# Side-chain swaps in a minibinder against ribonuclease VapC

The target is ribonuclease VapC from Actinomycetes.

Target sequence: MIYLDSSALVKLIHPELETRALRSWLAARPGLSVSSALGMLEVTRALRRSDPAALPRVPGVLARVTLVPIDEPVIAAAAALSDPLLRSLGALHLATALRLGAPSLVFVSYDKRLSVAAAQERLNVAVPV

Starting binder sequence: LHDALSVEEFYAAFRAAKRHKDGLRSGDEESAREGLAALRRILREHLDDEDYEYYFAIITYIA

Structure prediction before any mutation:
Amino acid sequence: MIYLDSSALVKLIHPELETRALRSWLAARPGLSVSSALGMLEVTRALRRSDPAALPRVPGVLARVTLVPIDEPVIAAAAALSDPLLRSLGALHLATALRLGAPSLVFVSYDKRLSVAAAQERLNVAVPV
Amino acid sequence: LHDALSVEEFYAAFRAAKRHKDGLRSGDEESAREGLAALRRILREHLDDEDYEYYFAIITYIA
């Protein structure tokens, strides 16, 4: 199981140097790709600001990703995380990933603070480059 | 990616939005009004106009 945060999702939609590495890394690891339902809102906002021409690609890319809904248990779990440097949206991604409980889950993020926090929670972290 | 609220602020805003929606569902107009007022106050205290609209939409959608 592979968890993709919003920074990883954006790279799948907006072609960057890391996009090729990320796609190759995913292709080598067949399995369920998962994110938060929040990821659709974050990706849409980020692309509206940085690359509006990429917006038509969002539905096609996200159709390959299982989106986990945000509910009260996830928000409570995010609030219980001990890292004081995590902000709300990053904490929601980490809490969502932790609650999946998959022992082989790989957490993929290009956000340095979130990657460090995920590693501190003992998740397997990847930053394909 | 932009992440403007602390976890505590987000959770407080979510509970206010939930109080608003629960009040609407139950016909408790006072709770609905109080929940909406609290949601707006929390977001306005911490966010600029653009972030306010974004987080308002997120939080009301998920509540």
């Amino acid at each position: 199981m592979i968890y993709l945060d919003s920074s990883a999702l954006v790279k799948l939609i907006h072609p960057e140097l890391e996009t090729r590495a990320l796609r190759s890394w995913l292709a080598a690891r067949p399995g369920l790709s998962v994110s938060s339902a929040l990821g659709m809102l974050e990706v849409t906002r980020a692309l509206r600001r940085s690359d509006p021409a990429a917006l038509p690609r969002v539905p096609g890319v996200l159709a390959r990703v299982t989106l986990v809904p945000i509910d009260e248990p996830v928000i409570a779990a995010a609030a219980a995380l001990s890292d004081p440097l995590l902000r709300s949206l990053g904490a929601l991604h980490l809490a969502t990933a932790l609650r999946l409980g998959a022992p082989s889950l790989v957490f993929v993020s290009y956000d340095k603070r979130l990657s460090v926090a995920a590693a501190q929670e003992r998740l397997n972290v990847a930053v394909p480059v | 990616l932009h992440d403007a609220l602390s976890v505590e602020e987000f959770y407080a805003a979510f509970r206010a939005a939930k109080r608003h929606k629960d009040g609407l569902r139950s016909g408790d107009e006072e709770s609905a009004r109080e929940g909406l007022a609290a949601l707006r106050r929390i977001l306005r205290e911490h966010l600029d106009d653009e972030d306010y609209e974004y987080y308002f939409a997120i939080i009301t959608y998920i509540a």

All structures and changes in binding described here are computational predictions, not experimental observations.

(1) The first variant makes two swaps in helix 3 of the starting binder, E50→D and Y54→D. E50 forms a salt bridge with target R49, and Y54 lies against target L41 and R45. The pair is predicted to be highly advantageous, and the variant becomes the running best. D54 keeps the packing against R45 and adds salt bridges to R45 and R49, while D50 makes a backbone hydrogen bond to R49. Elsewhere, binder Y61 reaches target L41, binder L1 trades target S6 for L89, and binder Y11 leaves target A76 and A79. Placing a carboxylate beside the positively charged arginines is the likely benefit, although this variant alone cannot separate the two swaps.

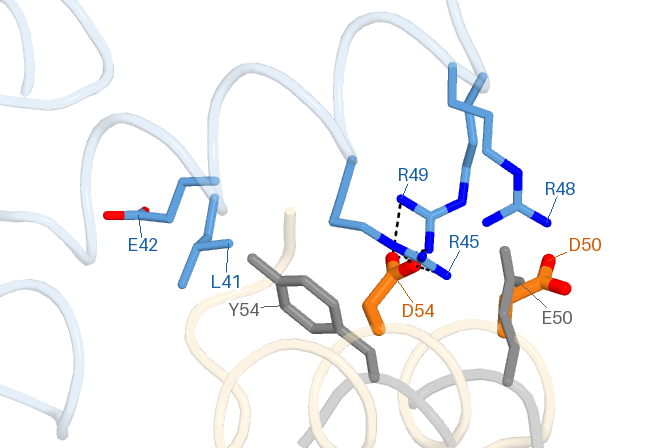
Binder swaps Y54→D and E50→D, with old side chains in gray, new ones in orange, and target L41, E42, R45, R48 and R49 in blue. Only one of the repeated predictions is pictured each time, with dashes for its possible hydrogen bonds; the text counts only contacts that most of the models share.

(2) The swap D54→T puts a small, neutral side chain in place of the binder aspartate that pairs with target R45 and R49. The predicted effect is strongly negative, and D54 stays. The variant cannot be placed reliably on the target, so its contacts are unknown. Threonine can form hydrogen bonds but not salt bridges, which suggests that polarity alone is not enough next to these arginines.

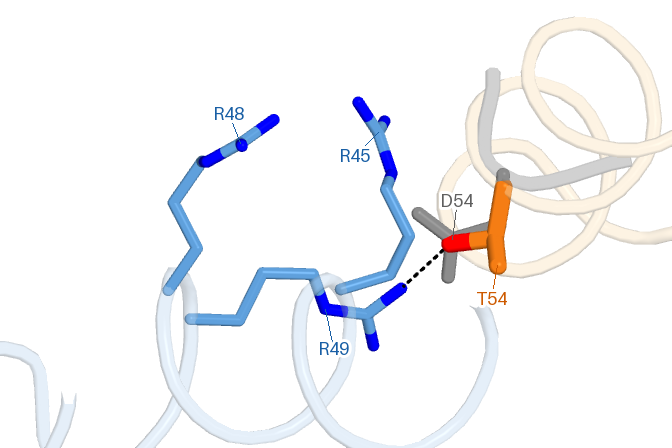
Binder swap D54→T with target R45, R48 and R49.

(3) This variant combines L5→W in the binder's N-terminal loop with F14→I in helix 1. L5 hydrogen-bonds through its backbone to target S88, and F14 rests on target E72 and I75. Together the swaps are predicted to be severely damaging, and neither is kept. No dependable binding geometry emerges. A bulky indole might disturb the loop, or the shorter, branched isoleucine might fail to cover I75, but the loss cannot be assigned to either swap.

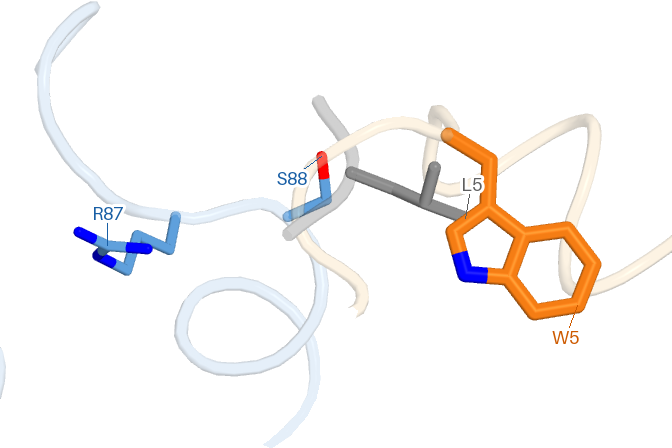
Binder swap L5→W beside target R87 and S88.

(4) In binder helix 3, A57→K lengthens a residue that only grazes target R45. The swap is predicted to be tolerated, with essentially no change, and the running best keeps alanine. The lysine brings its positive charge close to that of R45. Such a pairing would ordinarily be unfavorable, but a flexible lysine may be able to turn its charged tip toward solvent and limit the cost.

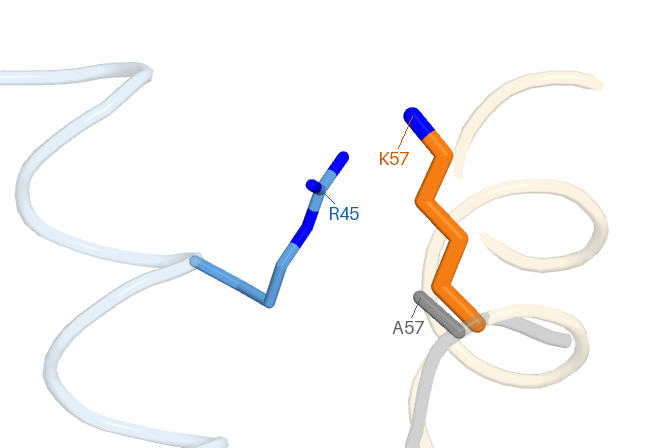
Binder swap A57→K next to target R45.

(5) The swap I58→W enlarges a binder residue in helix 3 that sits against target L41 and R45. Its predicted effect is strongly negative, so I58 is retained. The modelled complex is too uncertain for new contacts to be read from it. Isoleucine plausibly fills a confined space between the helices, where the much larger, rigid tryptophan would hold binder and target apart.

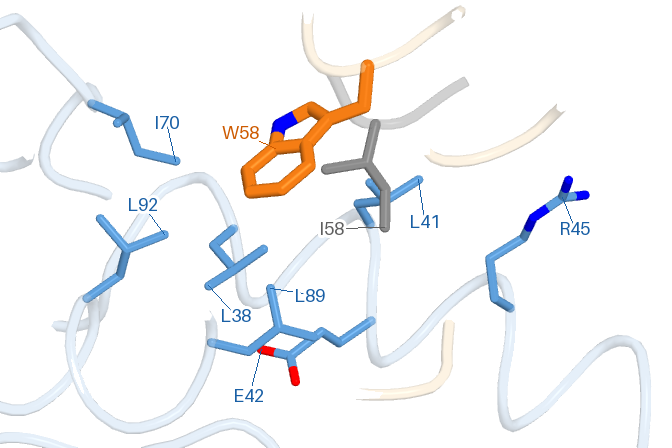
Binder swap I58→W among target L38, L41, E42, R45, I70, L89 and L92.

(6) In the binder loop, A4→V alters a residue whose backbone hydrogen-bonds to target R87. The predicted effect is neutral, and the swap is not carried forward. V4 makes the same bond, although neighboring binder D3 loses its own backbone hydrogen bond to R87. Because position 4 engages the target through the main chain, a modest increase in side-chain size probably matters little.

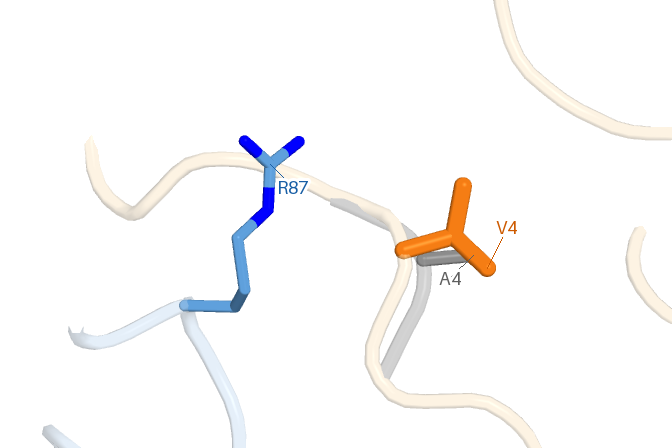
Binder swap A4→V next to target R87.

(7) The swap Y11→R replaces a tyrosine in binder helix 1 that hydrogen-bonds to target E72 and lies against E72 and I75. It is predicted to be advantageous and joins the running best. R11 forms a salt bridge with E72 and still touches I75, while binder F14 loses its contact with E72. Arginine appears to suit both features of this patch: its charged end complements the glutamate, and its aliphatic stem can take over some of the ring's packing.

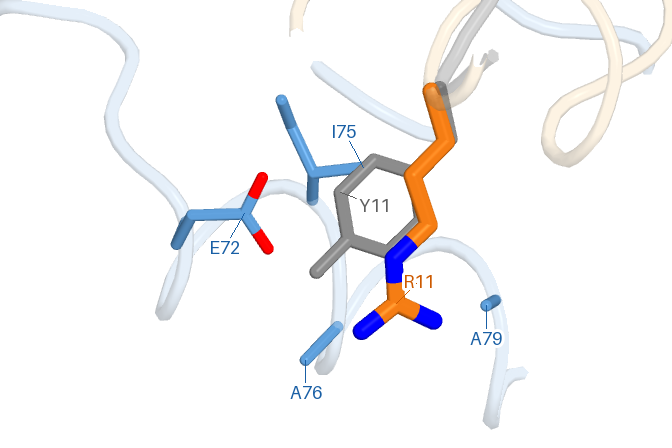
Binder swap Y11→R with target E72, I75, A76 and A79.

(8) With D54→I, a branched hydrophobic residue replaces the binder aspartate that rests on target R45 and forms salt bridges with R45 and R49. The swap is predicted to be highly damaging, and the running best is unchanged. I54 touches both arginines but cannot pair with their charges. Binder I58 also loses contact with R45, and a salt bridge appears between binder E9 and target R87. As with threonine, the missing negative charge is the likely cause, and nonpolar contact does not seem to make up for it.

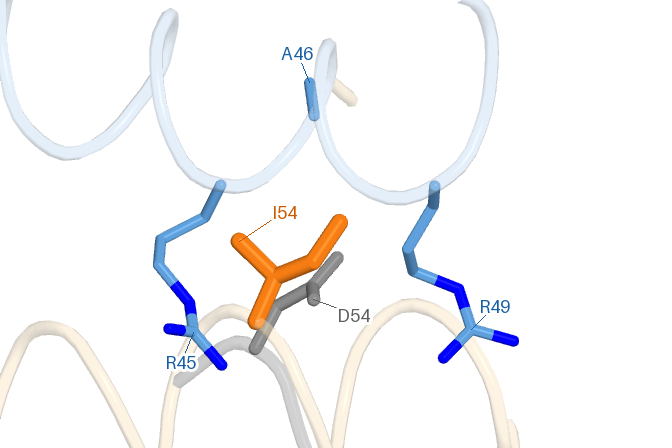
Binder swap D54→I with target R45, A46 and R49.

(9) Near the end of binder helix 3, Y61→Q replaces a ring that contacts target M40 and L41. The predicted effect is positive, and this variant becomes the running best. Q61 stays against L41 but no longer reaches M40, so the contacts alone do not account for the gain. One possibility is that the position is partly exposed to solvent and suits a flexible, polar side chain better than an aromatic one.

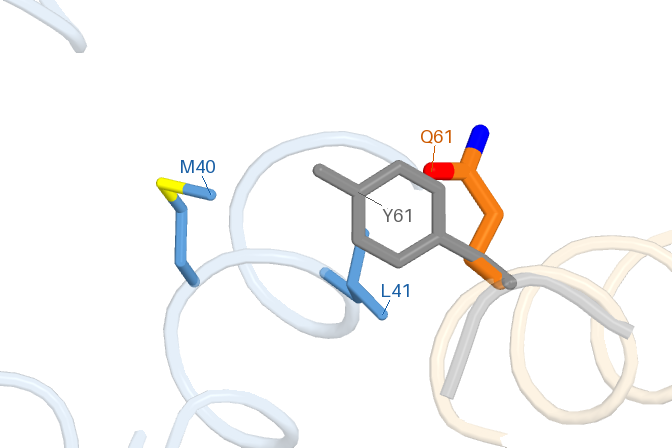
Binder swap Y61→Q beside target M40 and L41.

(10) At the same binder position, Q61→L exchanges the glutamine lying against target L41 for a nonpolar residue of similar size. The swap is predicted to be severely damaging, and Q61 remains. Leucine touches L41 as well, leaving no change in contacts to explain so large a drop. Glutamine fares better than both tyrosine and leucine, which is consistent with a preference for a polar amide here despite the hydrophobic neighbor.

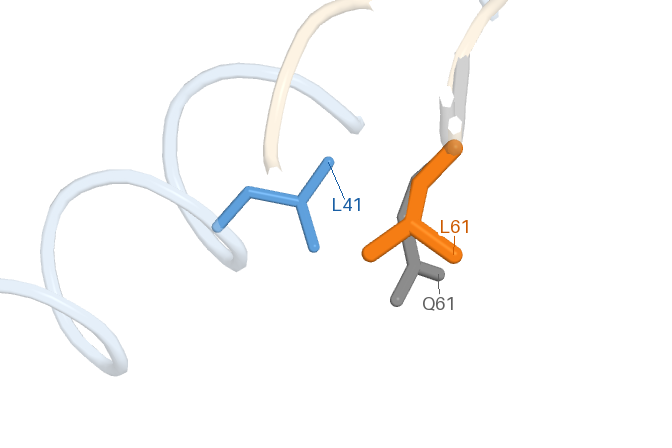
Binder swap Q61→L next to target L41.

(11) The swap Y55→V shortens a side chain in binder helix 3 that leans on target L89. The predicted effect is large and negative, so the tyrosine is kept. V55 makes no consistent contact with the target, and binder D3 loses its backbone hydrogen bond to target R87. That bond also disappears in the tolerated A4→V variant, so the more likely cause is that valine is too short to cover L89.

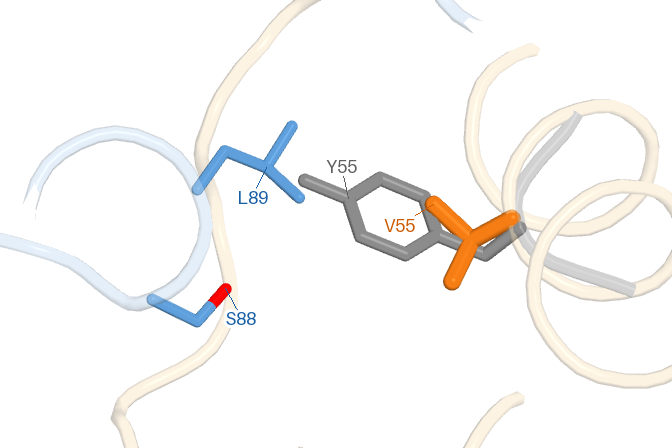
Binder swap Y55→V beside target S88 and L89.

(12) The variant A4→Y places an aromatic ring on the binder loop residue whose main chain bonds to target R87. It is predicted to be damaging, and the running best retains A4. Y4 preserves the backbone bond, binder D3 loses its own to R87, and binder I58 gains a contact with target E42. Valine causes the same loss at D3 without a penalty, so the contacts offer no clear explanation. The loop may simply accommodate small side chains more easily than a large ring.

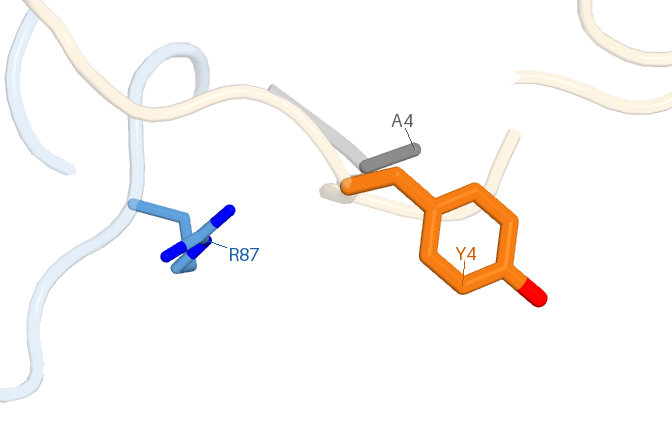
Binder swap A4→Y next to target R87.

(13) In binder helix 1, F10→D puts a carboxylate in place of a phenyl ring nestled against target S88 and L92. The predicted effect is strongly negative, and F10 stays. The binder adopts a different placement on the target, in which D10 touches target P56 and R57 and forms a salt bridge with R57. Burying a charge against L92 would be costly, so the new salt bridge probably reflects the loss of the original binding mode more than a useful addition.

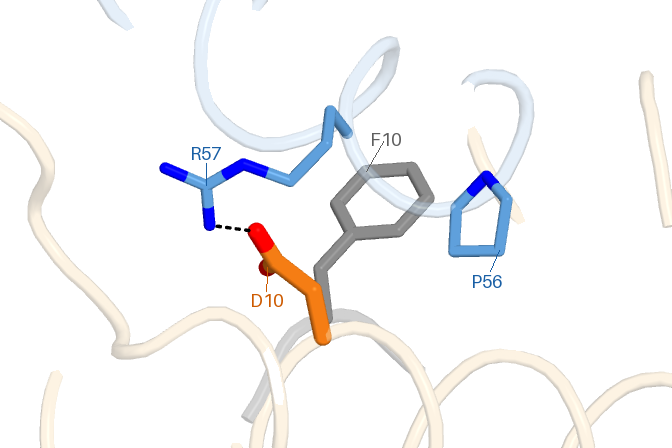
Binder swap F10→D with target P56 and R57, the previous binder being superimposed on the new pose.

(14) This variant pairs L5→D with F10→D. In the running best, the backbone of binder L5 hydrogen-bonds to target S88, and binder F10 contacts target S88 and L92. The combination is predicted to be highly damaging, and neither swap is adopted. The variant has no well-defined position on the target. Since F10→D is already very costly alone, it could account for the result, and the separate effect of L5→D remains unknown.

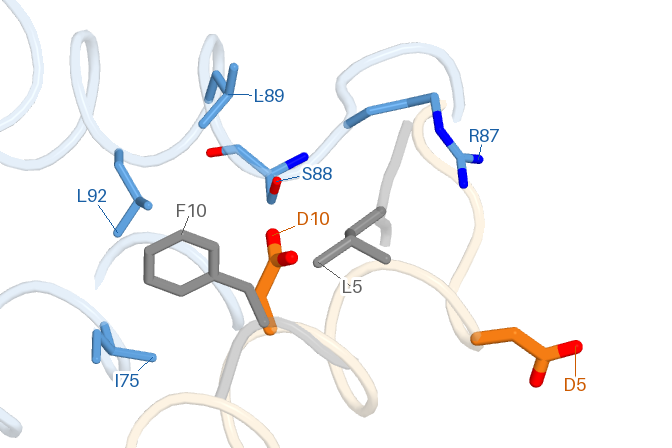
Binder swaps F10→D and L5→D with target I75, R87, S88, L89 and L92, the variant being superimposed on the earlier design's pose.

(15) The single swap L5→Y changes the binder loop residue that holds target S88 through backbone hydrogen bonds. Its predicted effect is negative, and leucine is retained. Y5 keeps those bonds, while binder L1 loses contact with target E42 and binder F14 regains contact with target E72. These shifts do not clearly explain the decline. Leucine may support the loop's shape better than a larger aromatic residue does, even though the bonds to the target come from the main chain.

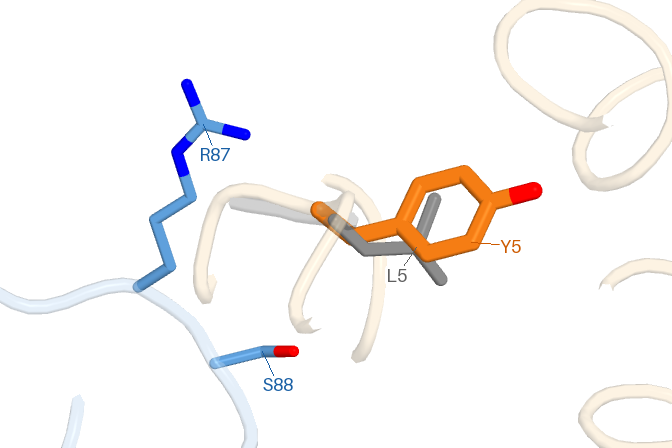
Binder swap L5→Y beside target R87 and S88.

(16) The swap D54→Y restores the starting residue at the binder position that forms salt bridges with target R45 and R49, leaving D50 in place. It is predicted to be severely damaging, and D54 is kept. Y54 merely rests against R45. Binder D50 and D3 lose their backbone hydrogen bonds to target R49 and R87, respectively, and binder L1 moves from target L89 to S6. Tyrosine, isoleucine and threonine differ widely in shape but all lack a negative charge, which points to charge as the requirement and suggests that Y54→D contributes substantially to the gain in variant 1.

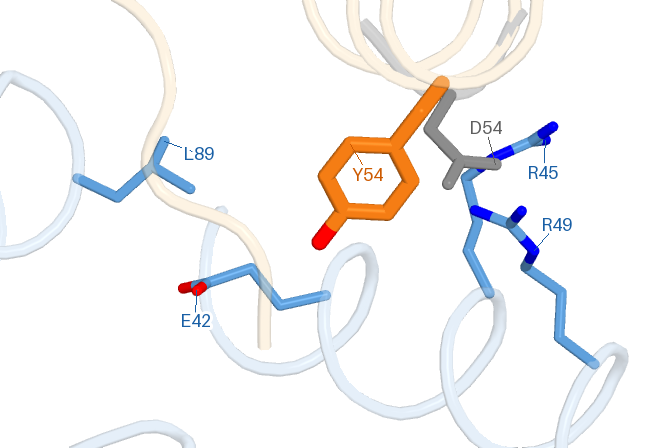
Binder swap D54→Y with target E42, R45, R49 and L89.

The best design overall carries E50→D, Y54→D, Y11→R and Y61→Q. It is predicted to be a large improvement on the starting binder, and its interface is modelled with confidence.

Final binder sequence: LHDALSVEEFRAAFRAAKRHKDGLRSGDEESAREGLAALRRILREHLDDDDYEDYFAIITQIA

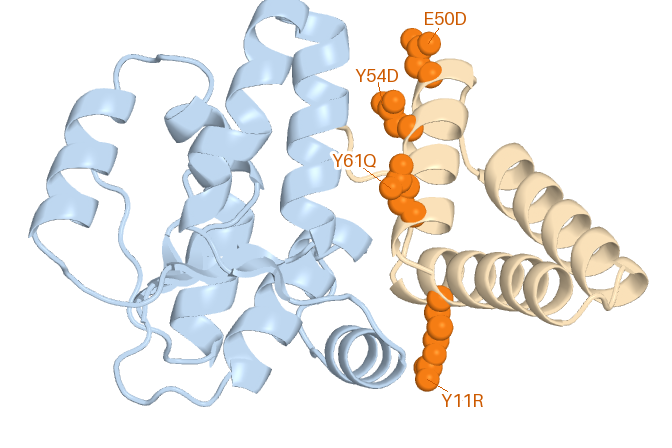
The whole final complex, with the target in pale blue, the binder in pale orange and the side chains that differ from the start as orange spheres.

The predictions favor a binder that complements the oppositely charged patches on this target. Target R45 and R49 call for a negative charge at binder position 54, where aspartate is far ahead of every alternative tried. Binder D50 also pairs with R49, although its own contribution is not isolated. Target E72 favors arginine over tyrosine at binder position 11. In the final model, binder R15 also pairs with E72 and binder E9 with target R87, but neither position is varied.

Between these patches, the predictions favor well-fitted hydrophobic and aromatic side chains: binder F10 against target S88 and L92, Y55 against target L89, and I58 against target L41 and R45. At binder position 61, also beside L41, polar glutamine is preferred. Binder residues 3 to 5 hold target R87 to G90 through hydrogen bonds that largely involve backbone atoms, and this loop does best with a small residue at position 4 and leucine at position 5, alongside the unvaried D3. The changes to avoid in the binder, according to the predictions, are loss of the charge at 54, an acid at 10, a short side chain at 55, a bulky ring at 58, leucine at 61, and large aromatic residues at 4 or 5.